The site on this phage tail assembly protein from Eubacteriales poses a problem of mixed chemistry. A hydrophobic patch of phenylalanine, methionine and leucine lies beside loops rich in acidic and polar residues, and a binder has to cover the first while accommodating the second.

The target sequence, which may be one domain of the protein: MYQEISLRLNDGSEQKFPFLATGTTAYRYKQVFHQDLMILLNKMENSEDDQTDMTVGDKLAFIMNAQAEKKDMNRLNVDAFLTWADQFDGAELFLHMQEFVTLYLGSRRTTSKPKKEAAQLKGK

The starting design, a 67-residue minibinder: SEVERRLKLALKASRDNPDAKMFVALSLQYVRSDASPRDQQRVLEGVKEIMRENGLAQKLKEVEAQN

Backbone model:
Amino acid sequence: MYQEISLRLNDGSEQKFPFLATGTTAYRYKQVFHQDLMILLNKMENSEDDQTDMTVGDKLAFIMNAQAEKKDMNRLNVDAFLTWADQFDGAELFLHMQEFVTLYLGSRRTTSKPKKEAAQLKGK
Amino acid sequence: SEVERRLKLALKASRDNPDAKMFVALSLQYVRSDASPRDQQRVLEGVKEIMRENGLAQKLKEVEAQN
Repeated sequence: MYQEISLRLNDGSEQKFPFLATGTTAYRYKQVFHQDLMILLNKMENSEDDQTDMTVGDKLAFIMNAQAEKKDMNRLNVDAFLTWADQFDGAELFLHMQEFVTLYLGSRRTTSKPKKEAAQLKGK
Repeated sequence: SEVERRLKLALKASRDNPDAKMFVALSLQYVRSDASPRDQQRVLEGVKEIMRENGLAQKLKEVEAQN
């Protein structure tokens, strides 16, 4: 699932950045950040931990941008994330978190629609 | 802080909307971290916009009027 999002850089200019969510998004997120993206998102949705990683959206955006730009995935690490994130105005990535999360969840819904996840018949 | 207080009111107003509630809860954590006053204000404005988009602007006004 592909989307372009305009983001404000530190110099005040705006630039369109491409984002691509694929079946490997969560795997790559875990490889780079050593955290399970789906567990983090489920905790937030279920209010299981109100003090979660506030940068989940930023990190998700980094992975999806790297996928859209066809970057060498073997060079993705925390330092690459920090360098990439530093180009944006302070709260910019956070303020677009809903768009990043929606893009990712939309890609899962398209591929997993016939088979609801573990929340089937649980009243979610 | 005043931003934190207003975000708590927004959290109360968004309790029945899971998507808005998630963003408001994370915004409150963001403001409690080392966020600058400028970034805190930007986040508050973003929360107001998200609440408007989710049909919660009137609910927020009602909660704010009670406090």

All structures and binding effects here are model predictions, and experiments might show something different.

The starting design met the target mainly through two helices. Binder helix 2 lay across target M44, M54, F94 and M97, while helix 3 faced the target's D89 to L95 stretch. Each mutant was made from the baseline, meaning the best design up to that point, and compared with it. All mutations were in the binder.

## Mutant 1: D19L

D19L, in helix 2, was predicted to weaken binding. Binder D19 had made a hydrogen bond through its backbone to target Q98. Leucine could in principle keep such a bond, but the mutant could not be placed reliably on the target, so the contacts did not explain the loss. Aspartate often stabilizes the first turn of a helix and may have done so here. D19 was kept.

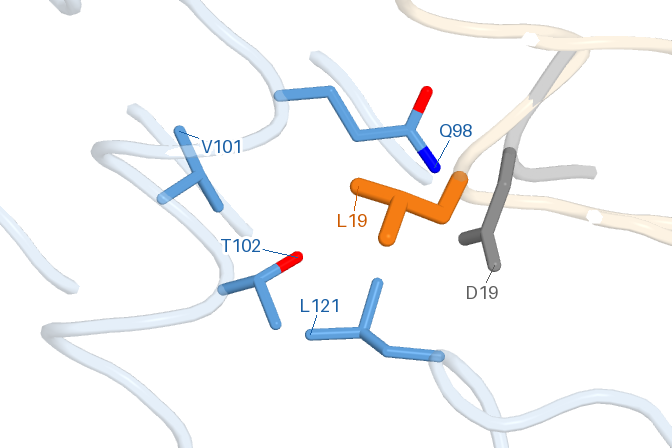
D19L with target Q98, V101 and T102, showing the old side chain in gray, the new one in orange and target residues in blue. These views use one predicted model apiece and draw its polar contacts as dashes; a bond that most other predictions lack is treated as absent in the text.

## Mutant 2: F23D/L26A/Q29E

The helix 2 combination F23D/L26A/Q29E ranked far worse and was dropped. In the baseline, binder F23 lay against target F94, M97 and Q98, binder L26 against target M44, F94 and M97, and binder Q29 against target M54. The mutant's binding position was uncertain. Removing an aromatic ring and adding two carboxylates beside a hydrophobic patch with an acidic rim was plausibly costly, but the three effects could not be separated.

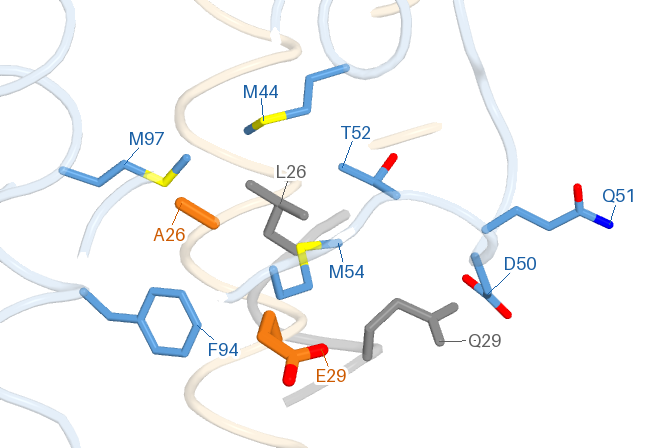
L26A and Q29E with target M44, M54, F94 and M97.

## Mutant 3: V43R

V43R, in helix 3, was predicted to be severely damaging. The valine had rested against target F94, and no dependable arrangement of the complex emerged with arginine. A long, charged side chain probably could neither fit nor stay hydrated where a compact hydrophobic one had met the ring. The starting design remained the baseline.

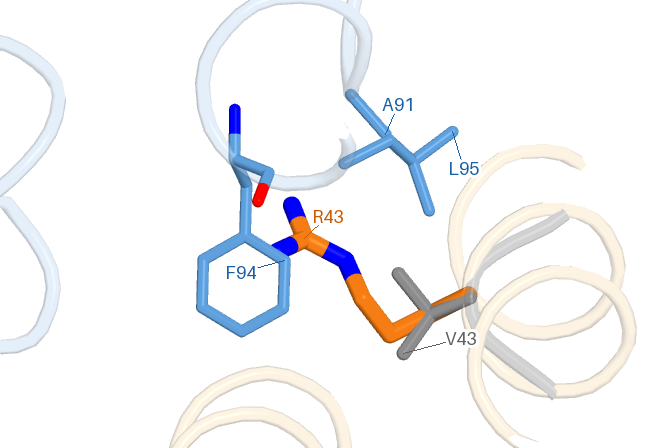
V43R laid onto the earlier design's pose, with target A91, F94 and L95.

## Mutant 4: L26A

On its own, L26A was predicted to boost binding greatly. Leucine at this helix 2 position had contacted target M44, F94 and M97, whereas alanine reached only F94 and M97. The leucine may have been too bulky, with a methyl group letting the helix settle more comfortably over the patch. L26A entered the baseline. The same mutation had been part of mutant 2, which shows how a combination can hide a useful change.

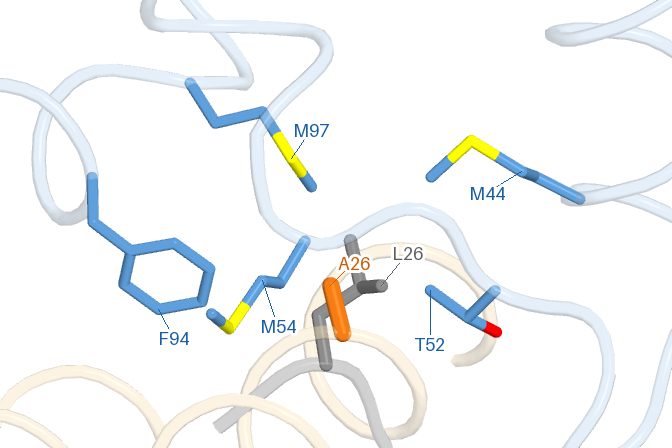
L26A with target M44, F94 and M97.

## Mutant 5: M22I/A26R/R38F

With M22I/A26R/R38F, the design was predicted to bind much worse. In helix 2, binder residue 22 exchanged target M44 and M97 for E45. Binder R26 kept target F94 and M97, added M44 and T52, and formed hydrogen bonds to T52 and the backbones of N46 and D49. In helix 3, R38F removed a salt bridge to target D89.

Contacts with the target's S47 to D50 loop also shifted, and binder R32 lost a salt bridge to target D49. Renewed crowding at position 26 would fit the alanine result, though the lost methionine contacts and salt bridges could matter as much. None of the mutations was retained.

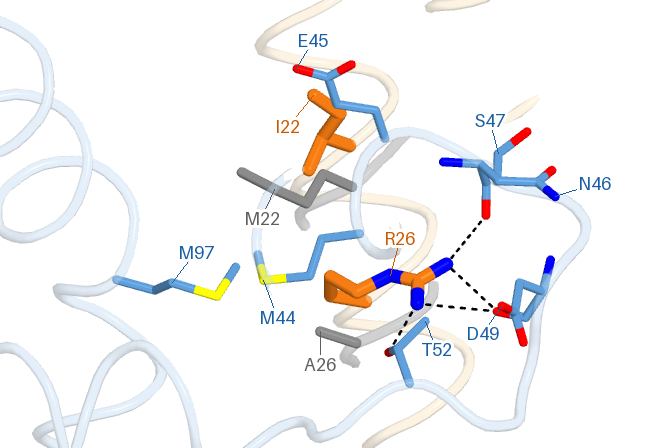
A26R and M22I with target M44, E45, N46, D49, T52 and M97.

## Mutant 6: L28I

L28I ranked better and was carried forward. Both side chains at this helix 2 position lay against target D49, so the contacts offered no explanation. Isoleucine branches closer to the backbone than leucine and may have fitted the edge of the interface differently.

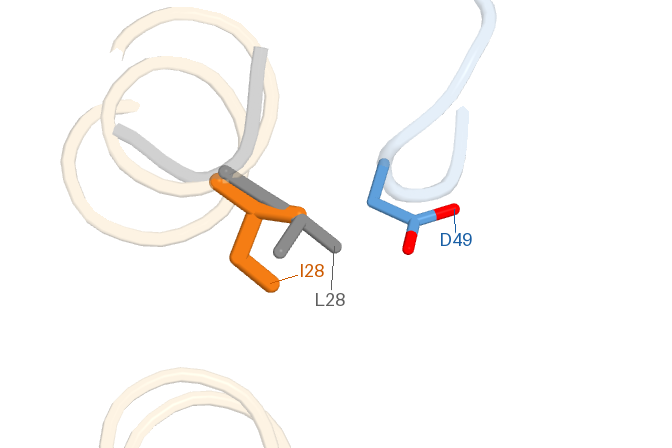
L28I beside target D49.

## Mutant 7: K21R/Y30F/I50M

Together, K21R/Y30F/I50M were predicted to strengthen binding. In helix 2, binder K21 had only grazed target S47, while R21 formed a hydrogen bond to the backbone of target E45. Binder F30 kept the tyrosine's contacts with target M54, A91 and F94, suggesting that these depended on the ring and not the hydroxyl. In helix 3, M50 touched target Q98 more lightly than isoleucine had. Binder Q29 also regained contact with target M54.

The arginine's hydrogen bond was a plausible contributor, but no mutation was isolated. All three joined the baseline.

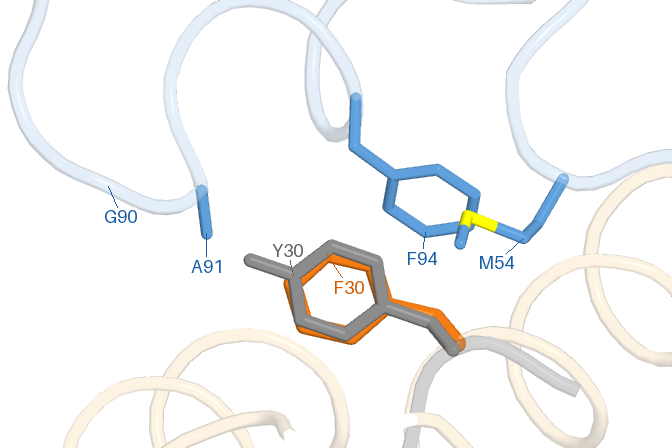
Y30F with target M54, G90, A91 and F94.

## Mutant 8: M50H

M50H was predicted to diminish binding. Histidine at this helix 3 position made fuller contact with target Q98 than methionine had, so the extent of contact did not account for the result. A flexible, nonpolar side chain may suit the spot better than a rigid, polar ring, perhaps because of packing within the binder. M50 stayed.

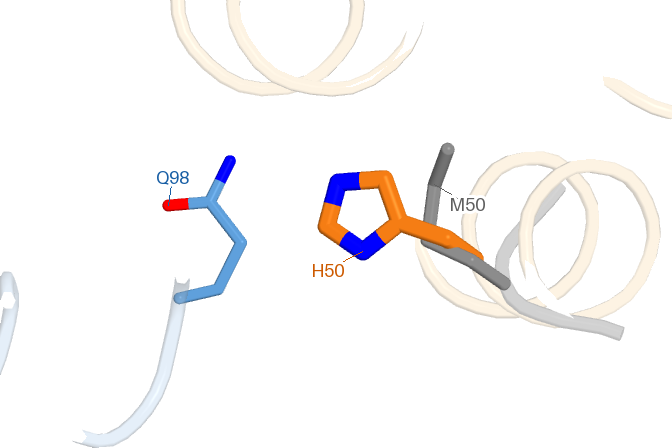
M50H beside target Q98.

## Mutant 9: A25L/Q29H/G46F

A25L/Q29H/G46F ranked far worse than the baseline. In helix 2, binder A25 had sat against target T52, but leucine only skimmed S47 and T52. Binder H29 kept target M54 and added T52. In helix 3, F46 made firm contact with target L95, which glycine had scarcely reached.

Meanwhile, binder F30 lost target M54 and binder D39 lost target G90. The added bulk may have lifted these neighbours away, although no single mutation could be blamed. The set was discarded.

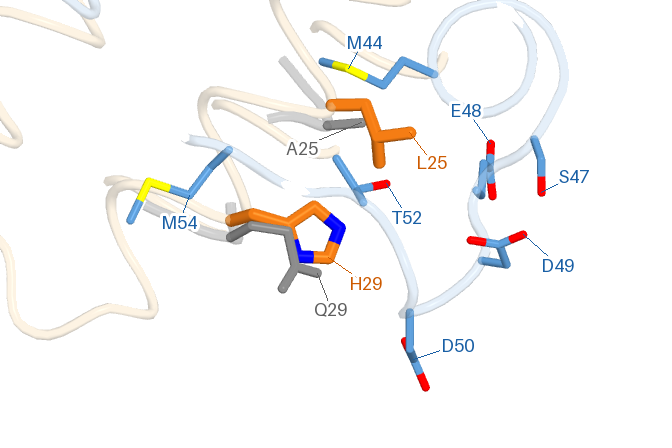
Q29H and A25L with target S47, T52 and M54.

## Mutant 10: N54Q

N54Q, in helix 3, was predicted to be tolerated, with binding essentially unchanged. Asparagine had made no consistent contact with the target, and the longer glutamine just brushed target Q98. Exchanging one amide for another at the periphery apparently mattered little, and the baseline kept N54.

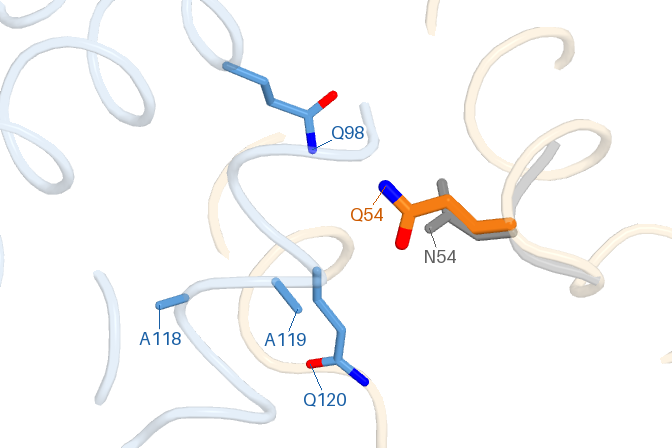
N54Q with target Q98, A118, A119 and Q120.

## Mutant 11: M22Y/F30Y/K61A

The combination M22Y/F30Y/K61A was predicted to be advantageous and became the baseline. In helix 2, binder Y22 preserved the methionine's contacts with target M44 and M97 and extended to Q98. F30Y restored the original tyrosine, still against target M54, A91 and F94. Position 61, in helix 4, had no lasting target contact before or after. A close approach of like charges between binder D39 and target D89 also disappeared.

Broader coverage by the Y22 ring is a reasonable explanation, since aromatic rings pair well with methionine, but the other mutations may have contributed.

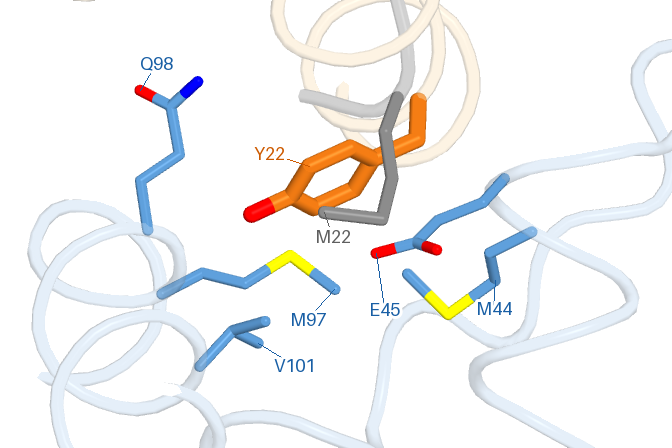
M22Y with target M44, M97 and Q98.

## Mutant 12: A25G

A25G was predicted to weaken binding sharply. The alanine had made only glancing contact with target D50 and T52. Glycine made none that persisted, and binder Y22 lost its contact with target Q98. Such small changes seem insufficient for so large an effect. Glycine favors helices much less than alanine does, so it may have loosened helix 2, which carried much of the interface. A25 was retained.

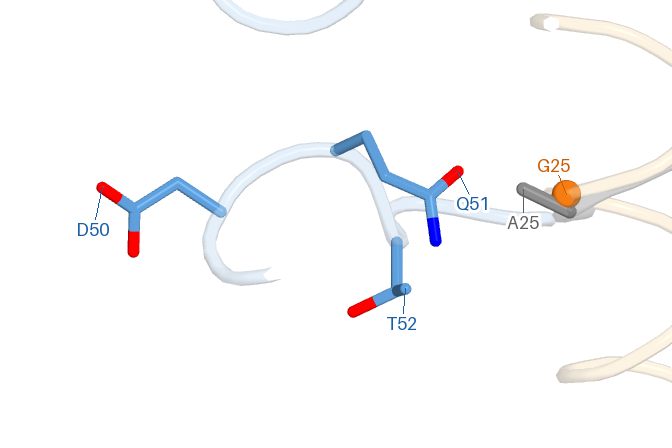
A25G with target D50, Q51 and T52.

## Mutant 13: R38K/R42Y/V43W

In helix 3, R38K/R42Y/V43W was predicted to be highly damaging. Both binder arginines had formed salt bridges with target D89, despite lying near target R8. Binder R42 had also paired with target E92 and leaned on L95, while binder V43 met target F94. The mutant's placement was too uncertain to read new contacts from. Lost charge pairing and an oversized residue at position 43 were both plausible causes, and the baseline stood.

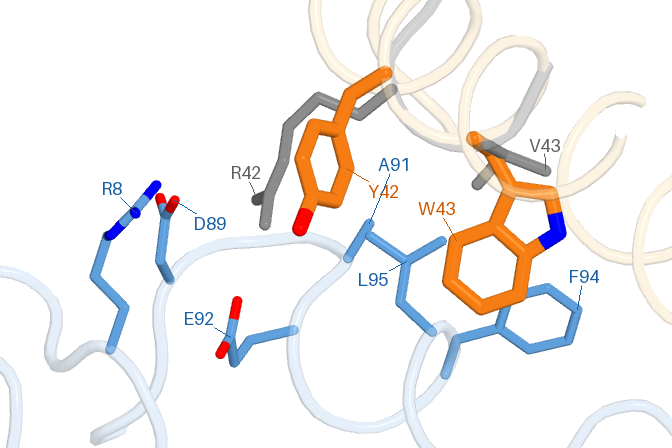
R42Y and V43W laid onto the earlier design's pose, with target D89, E92, F94 and L95.

## Mutant 14: R21Y

The R21Y mutant was predicted to bind worse. In the baseline, this helix 2 arginine now donated a hydrogen bond to the backbone of target S47. Tyrosine made only faint contact with S47, and neighbouring binder Y22 lost target Q98. A long, flexible hydrogen-bond donor probably reached the loop more readily than a stiff ring, and its positive charge may have suited the acidic surroundings. R21 was kept.

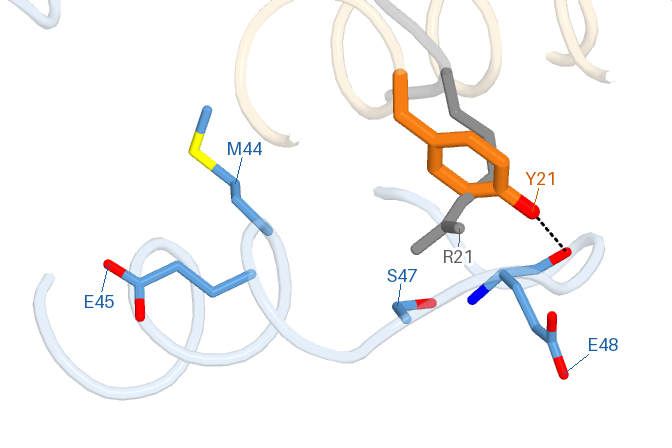
R21Y with target M44, E45, S47 and E48.

## Mutant 15: R21L/R42K/M50E

R21L/R42K/M50E was predicted to diminish binding greatly and was not adopted. Binder L21 lay against target E48 but gave up the hydrogen bond to S47. Binder K42 kept the salt bridge to target D89 and stayed near target R8, yet lost both E92 and L95. Binder E50, like methionine, hardly reached target Q98.

Lysine thus preserved the charge at position 42 without reproducing the contacts of arginine, whose broad guanidinium group can span neighbouring carboxylates. How much of the decline came from that mutation remained unresolved.

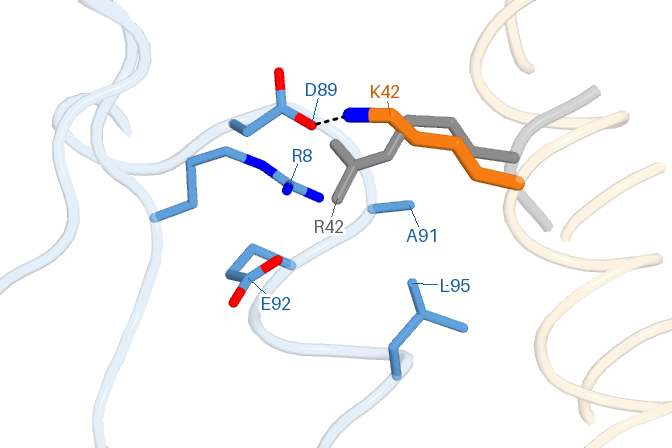
R42K with target R8, D89, E92 and L95.

## Mutant 16: Y30H

Y30H, in helix 2, ranked far worse. Tyrosine had nestled among target M54, A91 and F94, as had phenylalanine in earlier baselines, whereas histidine yielded no trustworthy model of the complex. This nonpolar hollow appears to favor a large hydrophobic ring, with or without a hydroxyl, and imidazole was probably too small and polar. Y30 remained.

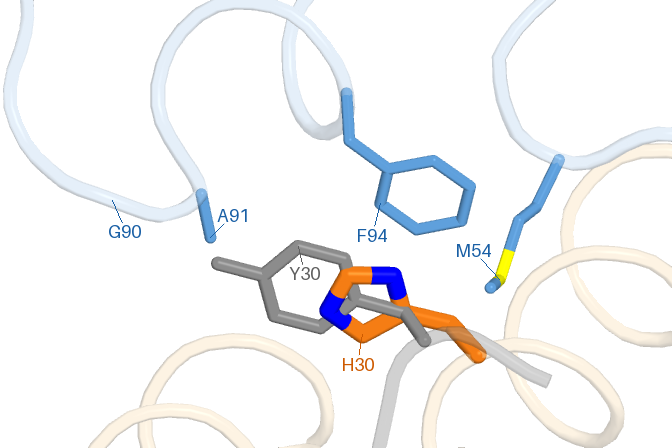
Y30H with target M54, G90, A91 and F94.

## Mutant 17: D39Q

D39Q was predicted to weaken binding substantially. The short aspartate in helix 3 had fitted closely against target G90 and A91, and glutamine kept only marginal contact with them. Binder Q29 gained a hydrogen bond to the backbone of target D49 and a contact with T52, which suggests that the binder had shifted. The longer side chain may have spoiled a tight approach to the loop, though the loss of charge could also have mattered. The baseline kept D39.

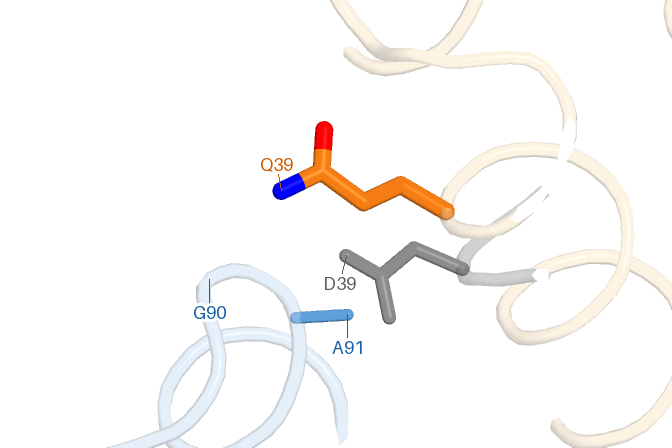
D39Q beside target G90 and A91.

## Mutant 18: P18Q

P18Q ranked worse and was set aside. Proline, near the start of helix 2, had only brushed target E45, while glutamine lay against it and formed a hydrogen bond to its backbone. Binder A25 gained contact with target T52, and binder Q29 touched target D49 and bonded to its backbone, but binder S33 lost target M54. The added contacts did not explain the result. Proline may have helped set the start of the helix, and exposed hydrogen bonds often gain little over those made with water.

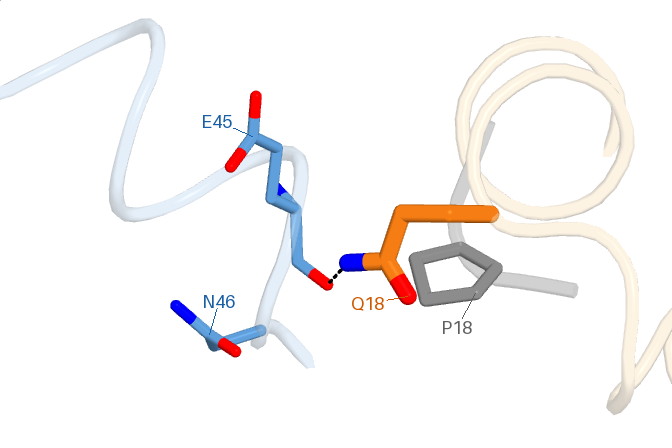
P18Q beside target E45 and N46.

## The final design and what the target favors

The best design overall was mutant 11: SEVERRLKLALKASRDNPDARYFVAASIQYVRSDASPRDQQRVLEGVKEMMRENGLAQKLAEVEAQN

It differed from the start by K21R/M22Y/L26A/L28I/I50M/K61A, with position 30 back at tyrosine. It was predicted to bind far better than the starting design, and its interface was modelled with confidence.

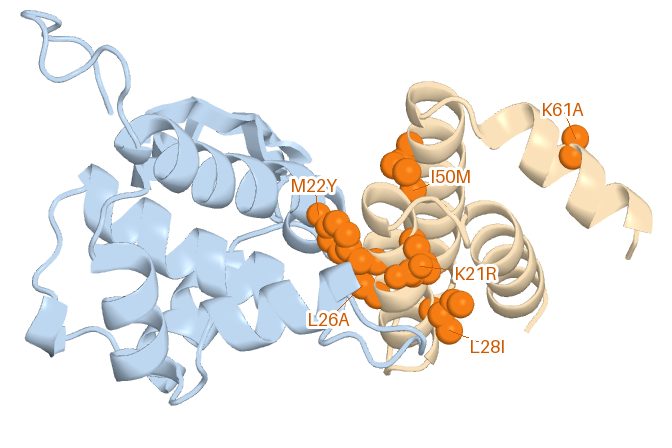
The whole final complex, with the target in pale blue, the binder in pale orange and the side chains that differ from the start as orange spheres.

The predictions favor a helix 2 face that sets aromatic rings around a small central residue. Binder Y22, F23 and Y30 covered the patch formed by target M44, M54, F94 and M97, with A26 and S27 close against F94, and binder Q29 and S33 flanking target M54. Alanine in place of leucine at position 26 gave the clearest predicted gain from one mutation. Position 30 accepted tyrosine or phenylalanine but not histidine. The case for rings at 22 and 23 is less direct, since those positions changed only in combinations.

On helix 3, the predictions favor the compact, hydrophobic V43 against target F94 and the short D39 against target G90 and A91. They also support keeping binder R38 opposite target D89 and binder R42 between target D89 and E92, although neither arginine was changed alone. Around the binder's rim, they prefer proline at 18, aspartate at 19, arginine at 21, alanine at 25, isoleucine at 28 and methionine at 50.

The predictions argue against glycine at binder position 25, bulk at 26, and charged or strongly polar replacements for the residues covering target F94. Extra contacts alone were a poor guide, as several mutants added them and were still predicted to bind worse.